# Mutating a minibinder against an Anaerovibrio SGNH/GDSL hydrolase

The target was an SGNH/GDSL hydrolase family protein from Anaerovibrio sp.

Target sequence: GDDGELLDLQEPKRLKLEFVGDSILAGGFNDGTPHKEPYYDIEDNDMSFGPQLARMLDADYSVVAKSGEGICHNYGEAWPGYQVHTADRYPWTFYSFDMDKNHLIWNFRDNPSDAVIISIGTNDFTDKNRKPTEKEFVAAYKHLLEVVRSYNPSVPIICVEPVPTMIGPYAAKWTERAVKELKRQGDNQLYYIPLNKNKPFFEDSDYVGDGTHPTKAGSRKIALYLLDKVKAILSIK

Starting binder sequence: MRYSAKLSAEEAAEILKEVANSTNPHEAMIRVREKLKERGSSARFPSADYSHAINSEGIKFVFLYDEESDTALVSVES

All structures and binding outcomes here were predicted by computation, and none was measured.

Trial 1. As a variant of the starting design, tyrosine 50 to methionine was predicted to be a much weaker binder. Tyr50, on the second strand, had only grazed the target's Tyr40, Ala65 and Tyr95, and methionine made similarly faint contact. The binder's Ala48 lost its packing on target Tyr40, though contacts formed elsewhere. A flexible chain may have supported this region less well than a rigid ring.

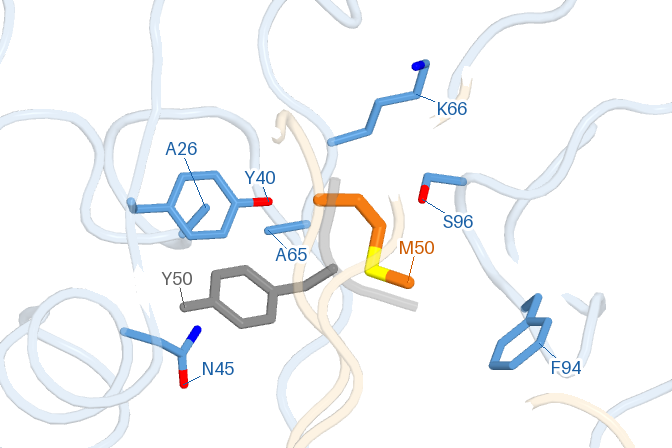
Tyrosine 50 to methionine near target Tyr40, Ala65 and Lys66, with the old side chain gray, the new one orange and target residues blue. In every panel, a dashed line is a polar contact in that particular model; the text follows the consensus of the predictions, so the two can differ.

Trial 2. Alanine 9 to methionine with alanine 12 to serine left the binder much weaker in the prediction. In the first helix, Ala9 had rested against the target's Phe97, whereas methionine only brushed target Phe94. Position 12 made no lasting contact either way. Methionine may have been too bulky, or serine may have loosened the helix.

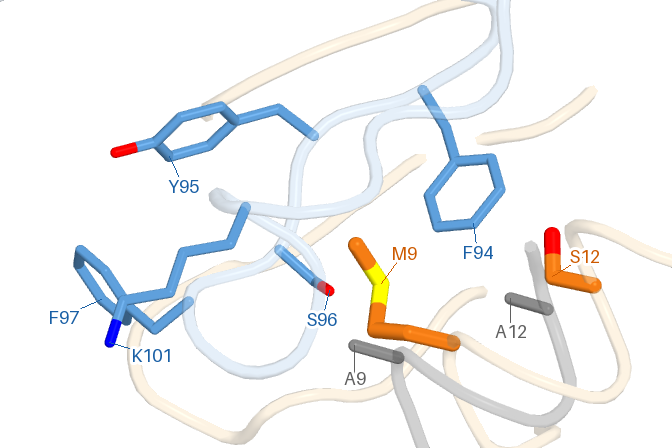
Alanine 9 to methionine and alanine 12 to serine, near target Phe94, Ser96 and Phe97.

Trial 3. Glutamate 67 to tyrosine gave what was likely a far poorer binder than the running best, still the starting design. Glu67, in a loop, had formed a salt bridge with the target's Lys66. Tyrosine, being uncharged, could not replace it and found no other stable partner.

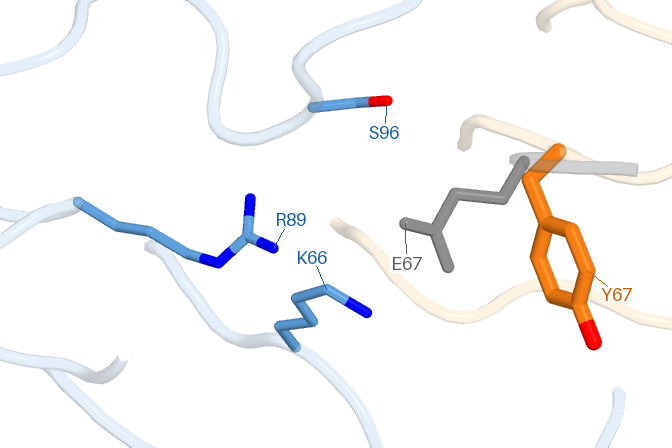
Glutamate 67 to tyrosine, with target Lys66, Arg89 and Ser96.

Trial 4. As a variant of the running best, glutamate 67 to aspartate was a much weaker predicted binder. Aspartate kept the negative charge but is one carbon shorter, and it too lost the bridge to target Lys66. Together with trial 3, this suggested that the position needed both charge and reach.

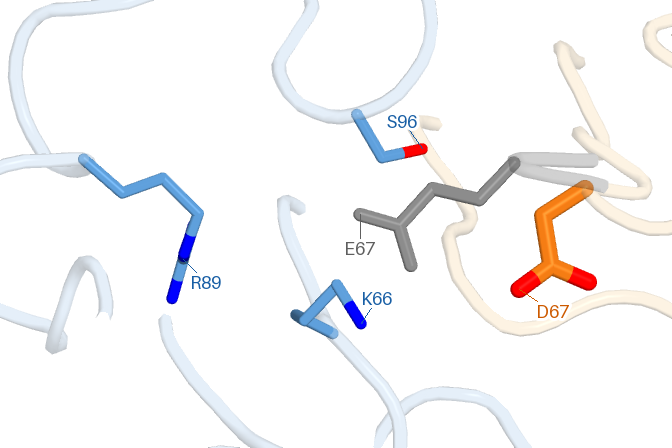
Glutamate 67 to aspartate, with target Lys66, Arg89 and Ser96.

Trial 5. Alanine 12 to isoleucine with arginine 44 to methionine left the binder far weaker by prediction. Neither Ala12 in the first helix nor Arg44 in a loop had held a steady contact with the target. The variant could not be placed reliably on the target, so contacts did not explain the loss.

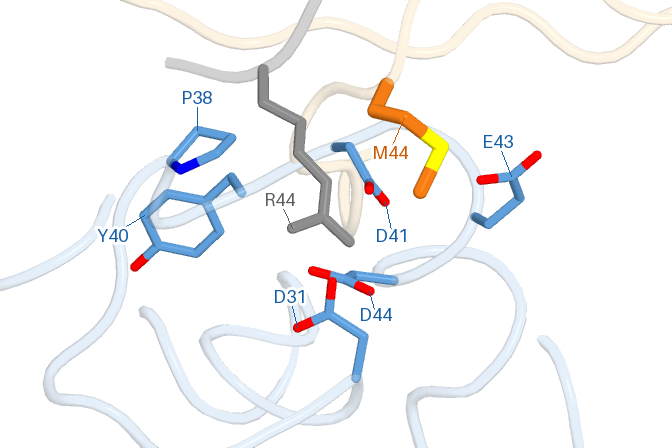
Arginine 44 to methionine, with the variant laid onto the earlier design's pose near target Pro38, Tyr40 and Asp41.

Trial 6. Lysine 17 to arginine with glutamate 57 to valine produced a binder expected to be far poorer than the running best. Lys17, in the first helix, had leaned on the target's Leu104, and the loop backbone at Glu57 had hydrogen-bonded to target Asp60. The variant's position on the target was too uncertain to show what replaced them.

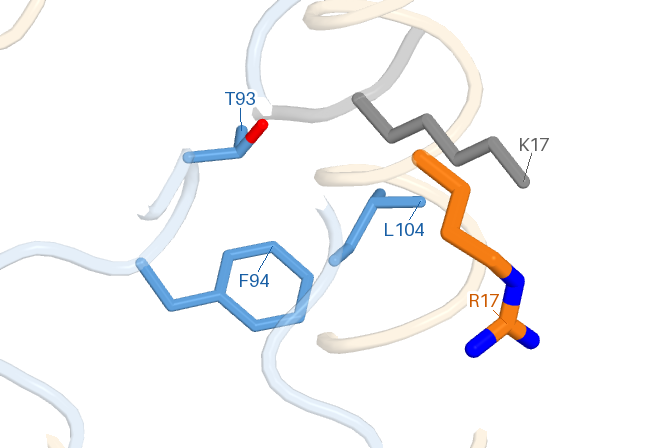
Lysine 17 to arginine, with target Thr93, Phe94 and Leu104.

Trial 7. As a variant of the running best, serine 51 to threonine with asparagine 55 to glutamine was predicted to be a much stronger binder. Both lay on the second strand. Ser51 had only skimmed the target's Val63 and Val64, while Thr51 made a backbone hydrogen bond with target Ala65. Gln55 kept asparagine's backbone pairing and packing with target Tyr61, and its longer side chain reached the backbone of target Ala59. Threonine favors strands and may have firmed up the pairing, but neither mutation was tested alone. Both were carried forward.

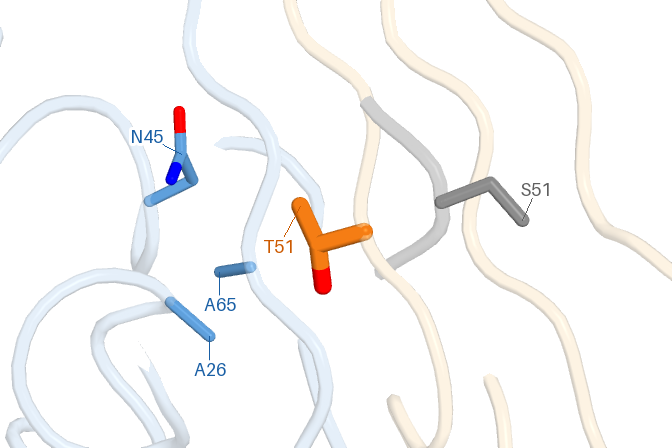
Serine 51 to threonine, with the old binder laid onto the new pose near target Ala26, Asn45 and Ala65.

Trial 8. Lysine 60 to arginine left the binder about equally good in the prediction. On the third strand, Lys60 had formed a salt bridge with the target's Asp46 and hydrogen bonds to its Asn45 and Tyr61. Arginine lost the hydrogen bonds but kept the bridge and packed against Asp46, suggesting that positive charge mattered most. Lysine was retained.

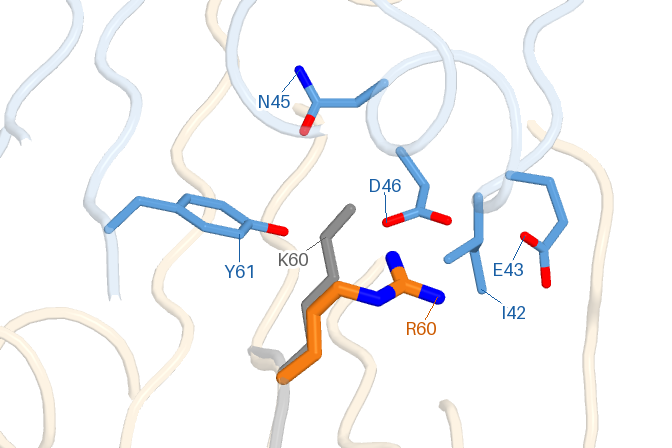
Lysine 60 to arginine, with target Asn45, Asp46 and Tyr61.

Trial 9. Leucine 73 to methionine gave a binder likely on par with the running best. On the fourth strand, leucine had lain against the target's Ile42, and methionine touched target Asp41 instead. The binder's Lys60 gained packing on Ile42, which may have compensated. The mutation was not kept.

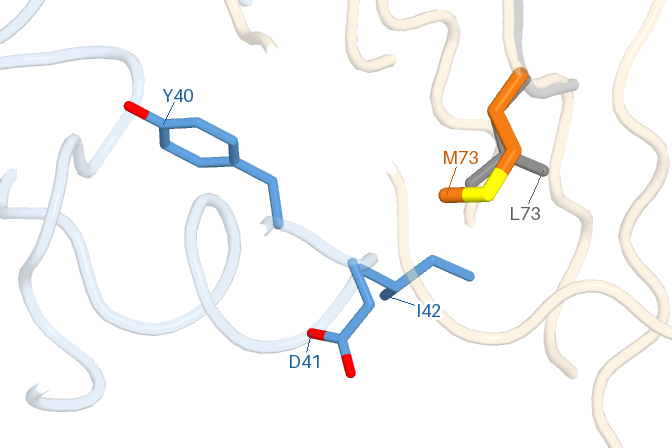
Leucine 73 to methionine, with target Tyr40, Asp41 and Ile42.

Trial 10. As a variant of the running best, tyrosine 50 to phenylalanine was a stronger predicted binder. By now Tyr50 was nestled among the target's Val64, Lys66, Arg89, Phe94 and Tyr95, with a hydrogen bond to the backbone of target Thr93. Phenylalanine gave up that bond and the Arg89 contact, kept the rest and packed on Thr93. The binder's His52 also gained packing on Thr93. This largely nonpolar site apparently preferred the ring without a hydroxyl, which is costly to strip of water. Phe50 was carried forward.

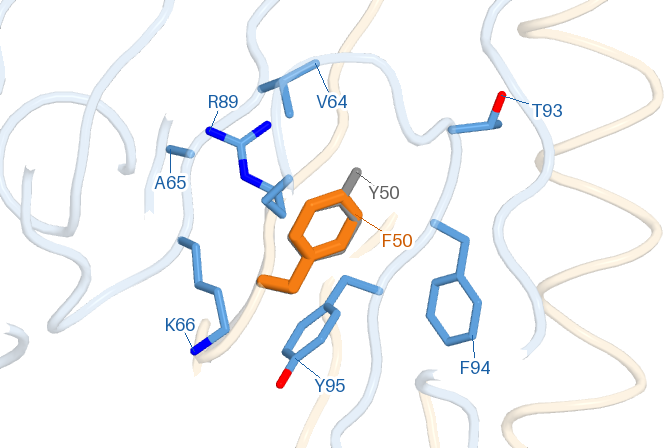
Tyrosine 50 to phenylalanine, among target Val64, Lys66, Thr93, Phe94 and Tyr95.

Trial 11. Proline 25 to leucine left the binder weaker, as modelled. Pro25, in the second helix, had rested on the target's Asn111, whereas leucine turned to target Trp106. Contacts shifted around it, and the binder's Ala20 lost its backbone hydrogen bond to Trp106. Proline's rigidity may have helped to hold this region in place.

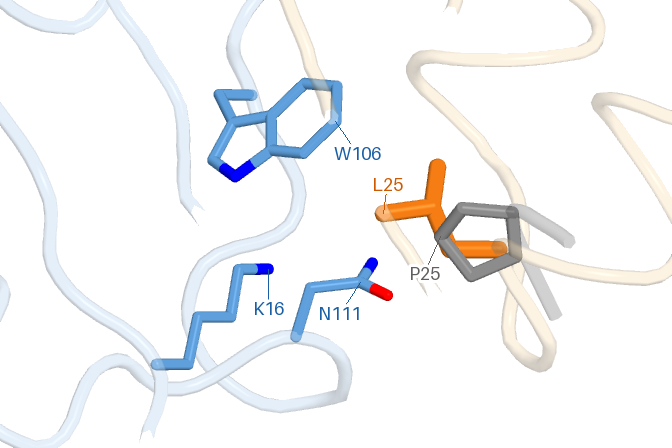
Proline 25 to leucine, with target Trp106 and Asn111.

Trial 12. Arginine 2 to lysine with histidine 52 to arginine made a binder likely level with the running best. On the first strand, Lys2 still packed on the target's Ile42, but the salt bridge moved from target Asp41 to Glu43. On the second strand, Arg52 kept histidine's packing on target Val64 and its bond to the Thr93 backbone, and also reached target Trp92 and Trp106. The binder's Asn21, however, lost hydrogen bonds. Gains and losses seemed to cancel, and neither mutation was kept.

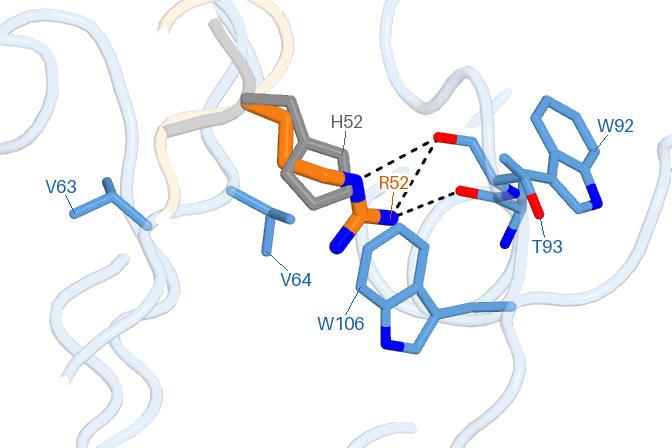
Histidine 52 to arginine, with target Val64, Trp92, Thr93 and Trp106.

Trial 13. As a variant of the running best, alanine 53 to glycine with glutamate 57 to asparagine was predicted to bind much more weakly. Gly53 preserved the backbone pairing with the target's Val63, although glycine tends to destabilize strands. In the following loop, Asn57 touched target Gln10 and lost the backbone bond to target Asp60. The binder's Gln55 also lost a hydrogen bond to Asp60. Either mutation could have loosened this end of the strand.

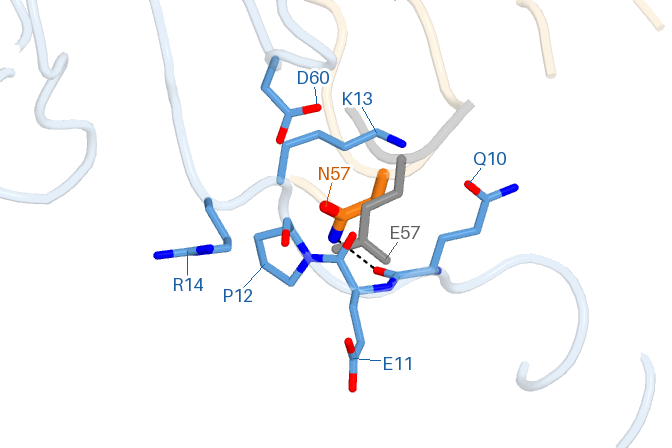
Glutamate 57 to asparagine, with target Gln10, Arg14 and Asp60.

Trial 14. Phenylalanine 45 to isoleucine left the binder an equally good one by prediction. This loop residue hydrogen-bonded to the target's Tyr40 backbone to backbone, both before and after. That probably explained why a different hydrophobic side chain was tolerated. Phenylalanine stayed.

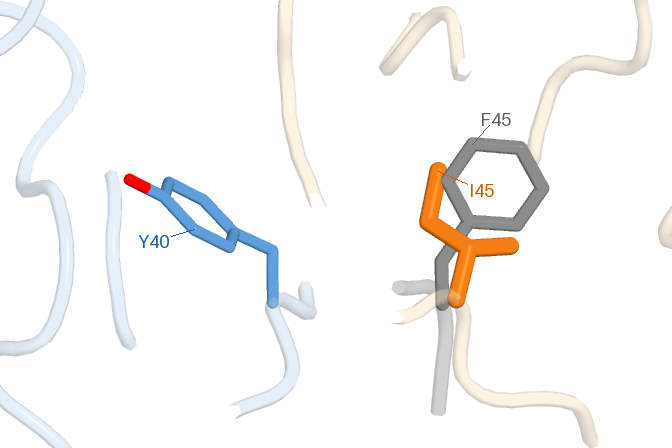
Phenylalanine 45 to isoleucine, beside target Tyr40.

Trial 15. Glutamate 57 to aspartate gave what was likely a poorer binder than the running best. Aspartate kept the backbone bond to the target's Asp60 and gained a salt bridge with target Arg14, but its shorter side chain put negative charge close to Asp60. The binder's Gln55 also lost its bond to that residue. Repulsion may have outweighed the new bridge.

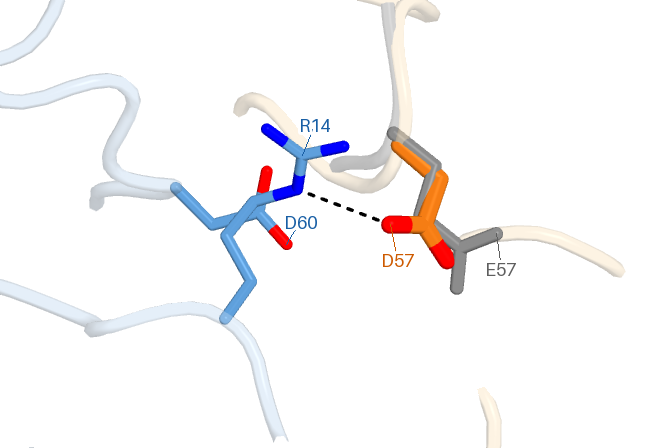
Glutamate 57 to aspartate, with target Arg14 and Asp60.

Trial 16. As a variant of the running best, leucine 64 to isoleucine with glutamate 77 to aspartate was a weaker predicted binder. Leu64, on the third strand, had covered the target's Tyr40 and Asp41, while isoleucine reached only Tyr40. On the fourth strand, Glu77 had lain against target Ile42, and aspartate lost that contact. Both mutations thinned the packing on the same target loop, a plausible cause of the decline.

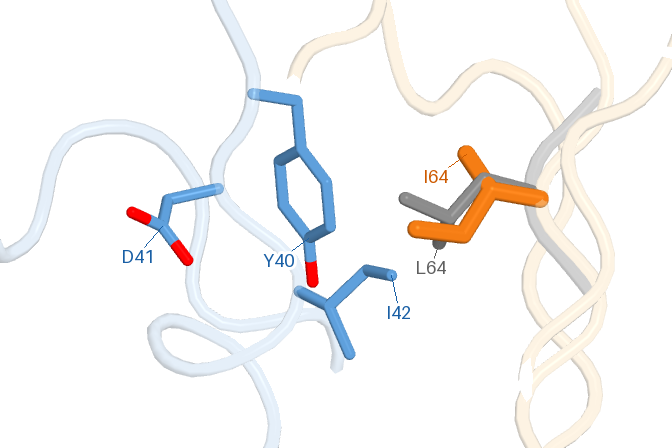
Leucine 64 to isoleucine, with target Tyr40, Asp41 and Ile42.

Trial 17. Phenylalanine 50 to lysine left the binder much weaker in the prediction. Lysine touched the target's Lys66 and Ser96 but abandoned the ring's contacts with target Val64, Thr93, Phe94 and Tyr95. A flexible, positive side chain seemed ill suited to a nonpolar site bordered by Lys66 and Arg89. As with methionine in trial 1, removing the ring appeared costly.

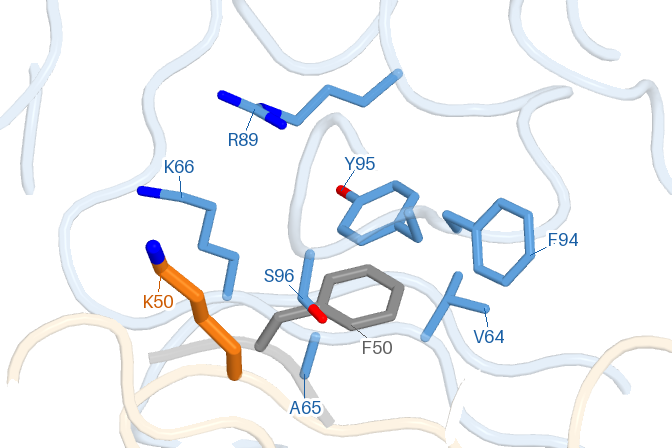
Phenylalanine 50 to lysine, among target Val64, Lys66, Phe94, Tyr95 and Ser96.

Trial 18. Asparagine 21 to lysine with leucine 64 to arginine produced a binder expected to be far poorer than the running best. Asn21, in the first helix, had hydrogen-bonded to the target's Thr93, Ile105 and Asn107 and packed on its Leu104. Lysine kept only a glancing contact with Asn107. Arg64 stayed on target Tyr40 and bonded to the backbone of target Ala26, but lost Asp41. The broken network at position 21 was a plausible cause, though the mutations were not separated.

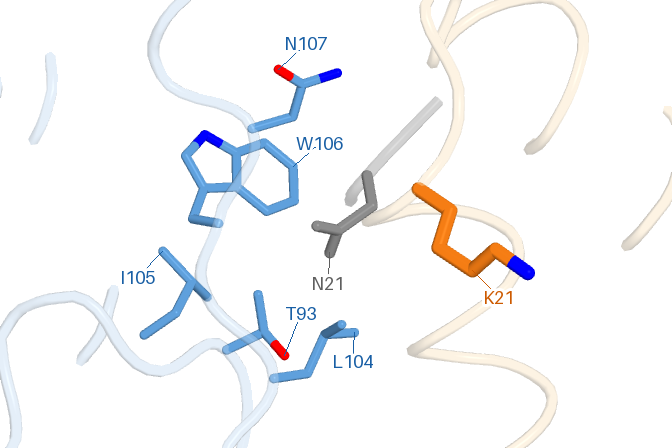
Asparagine 21 to lysine, with target Thr93, Leu104, Ile105 and Asn107.

The best design overall came from trial 10 and carried tyrosine 50 to phenylalanine, serine 51 to threonine and asparagine 55 to glutamine. It was predicted to bind far better than the starting design, with a confidently modelled interface.

Final binder sequence: MRYSAKLSAEEAAEILKEVANSTNPHEAMIRVREKLKERGSSARFPSADFTHAIQSEGIKFVFLYDEESDTALVSVES

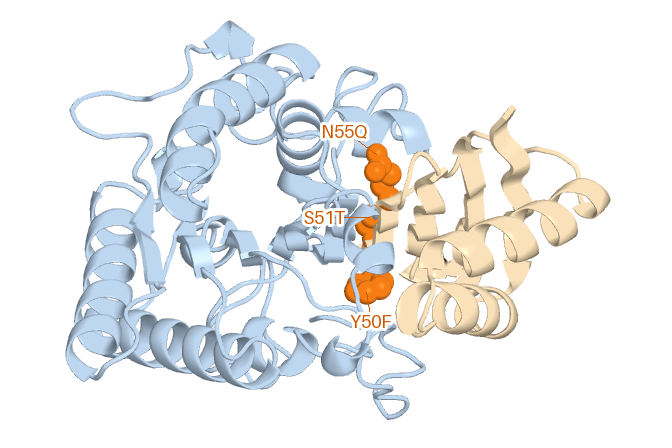
The final complex, with the target pale blue, the binder pale orange and the side chains that differ from the start as orange spheres.

Against this target, the predictions favored a binder whose second strand paired with the target's Tyr61, Val63, Ala65 and Ser67. On that strand they favored phenylalanine at position 50, against target Val64, Phe94 and Tyr95, along with the combination of Thr51 and Gln55. On one side, the binder's first helix covered target Phe94 and Leu104, with the compact amide of Asn21 in a hydrogen-bond network and Pro25 resting nearby on target Asn111. On the other, the binder's Val62, Leu64 and Glu77 packed on the target loop from Tyr40 to Ile42, and positive residues at binder positions 2 and 60 met target acids.

The predictions disfavored methionine or lysine in place of the ring at binder position 50, leucine at 25, and aspartate at 57, close to target Asp60. They also disfavored replacing the binder's Glu67 in the starting design, although its salt bridge was not seen in the final model. Conservative swaps at positions 45, 60 and 73 made little predicted difference.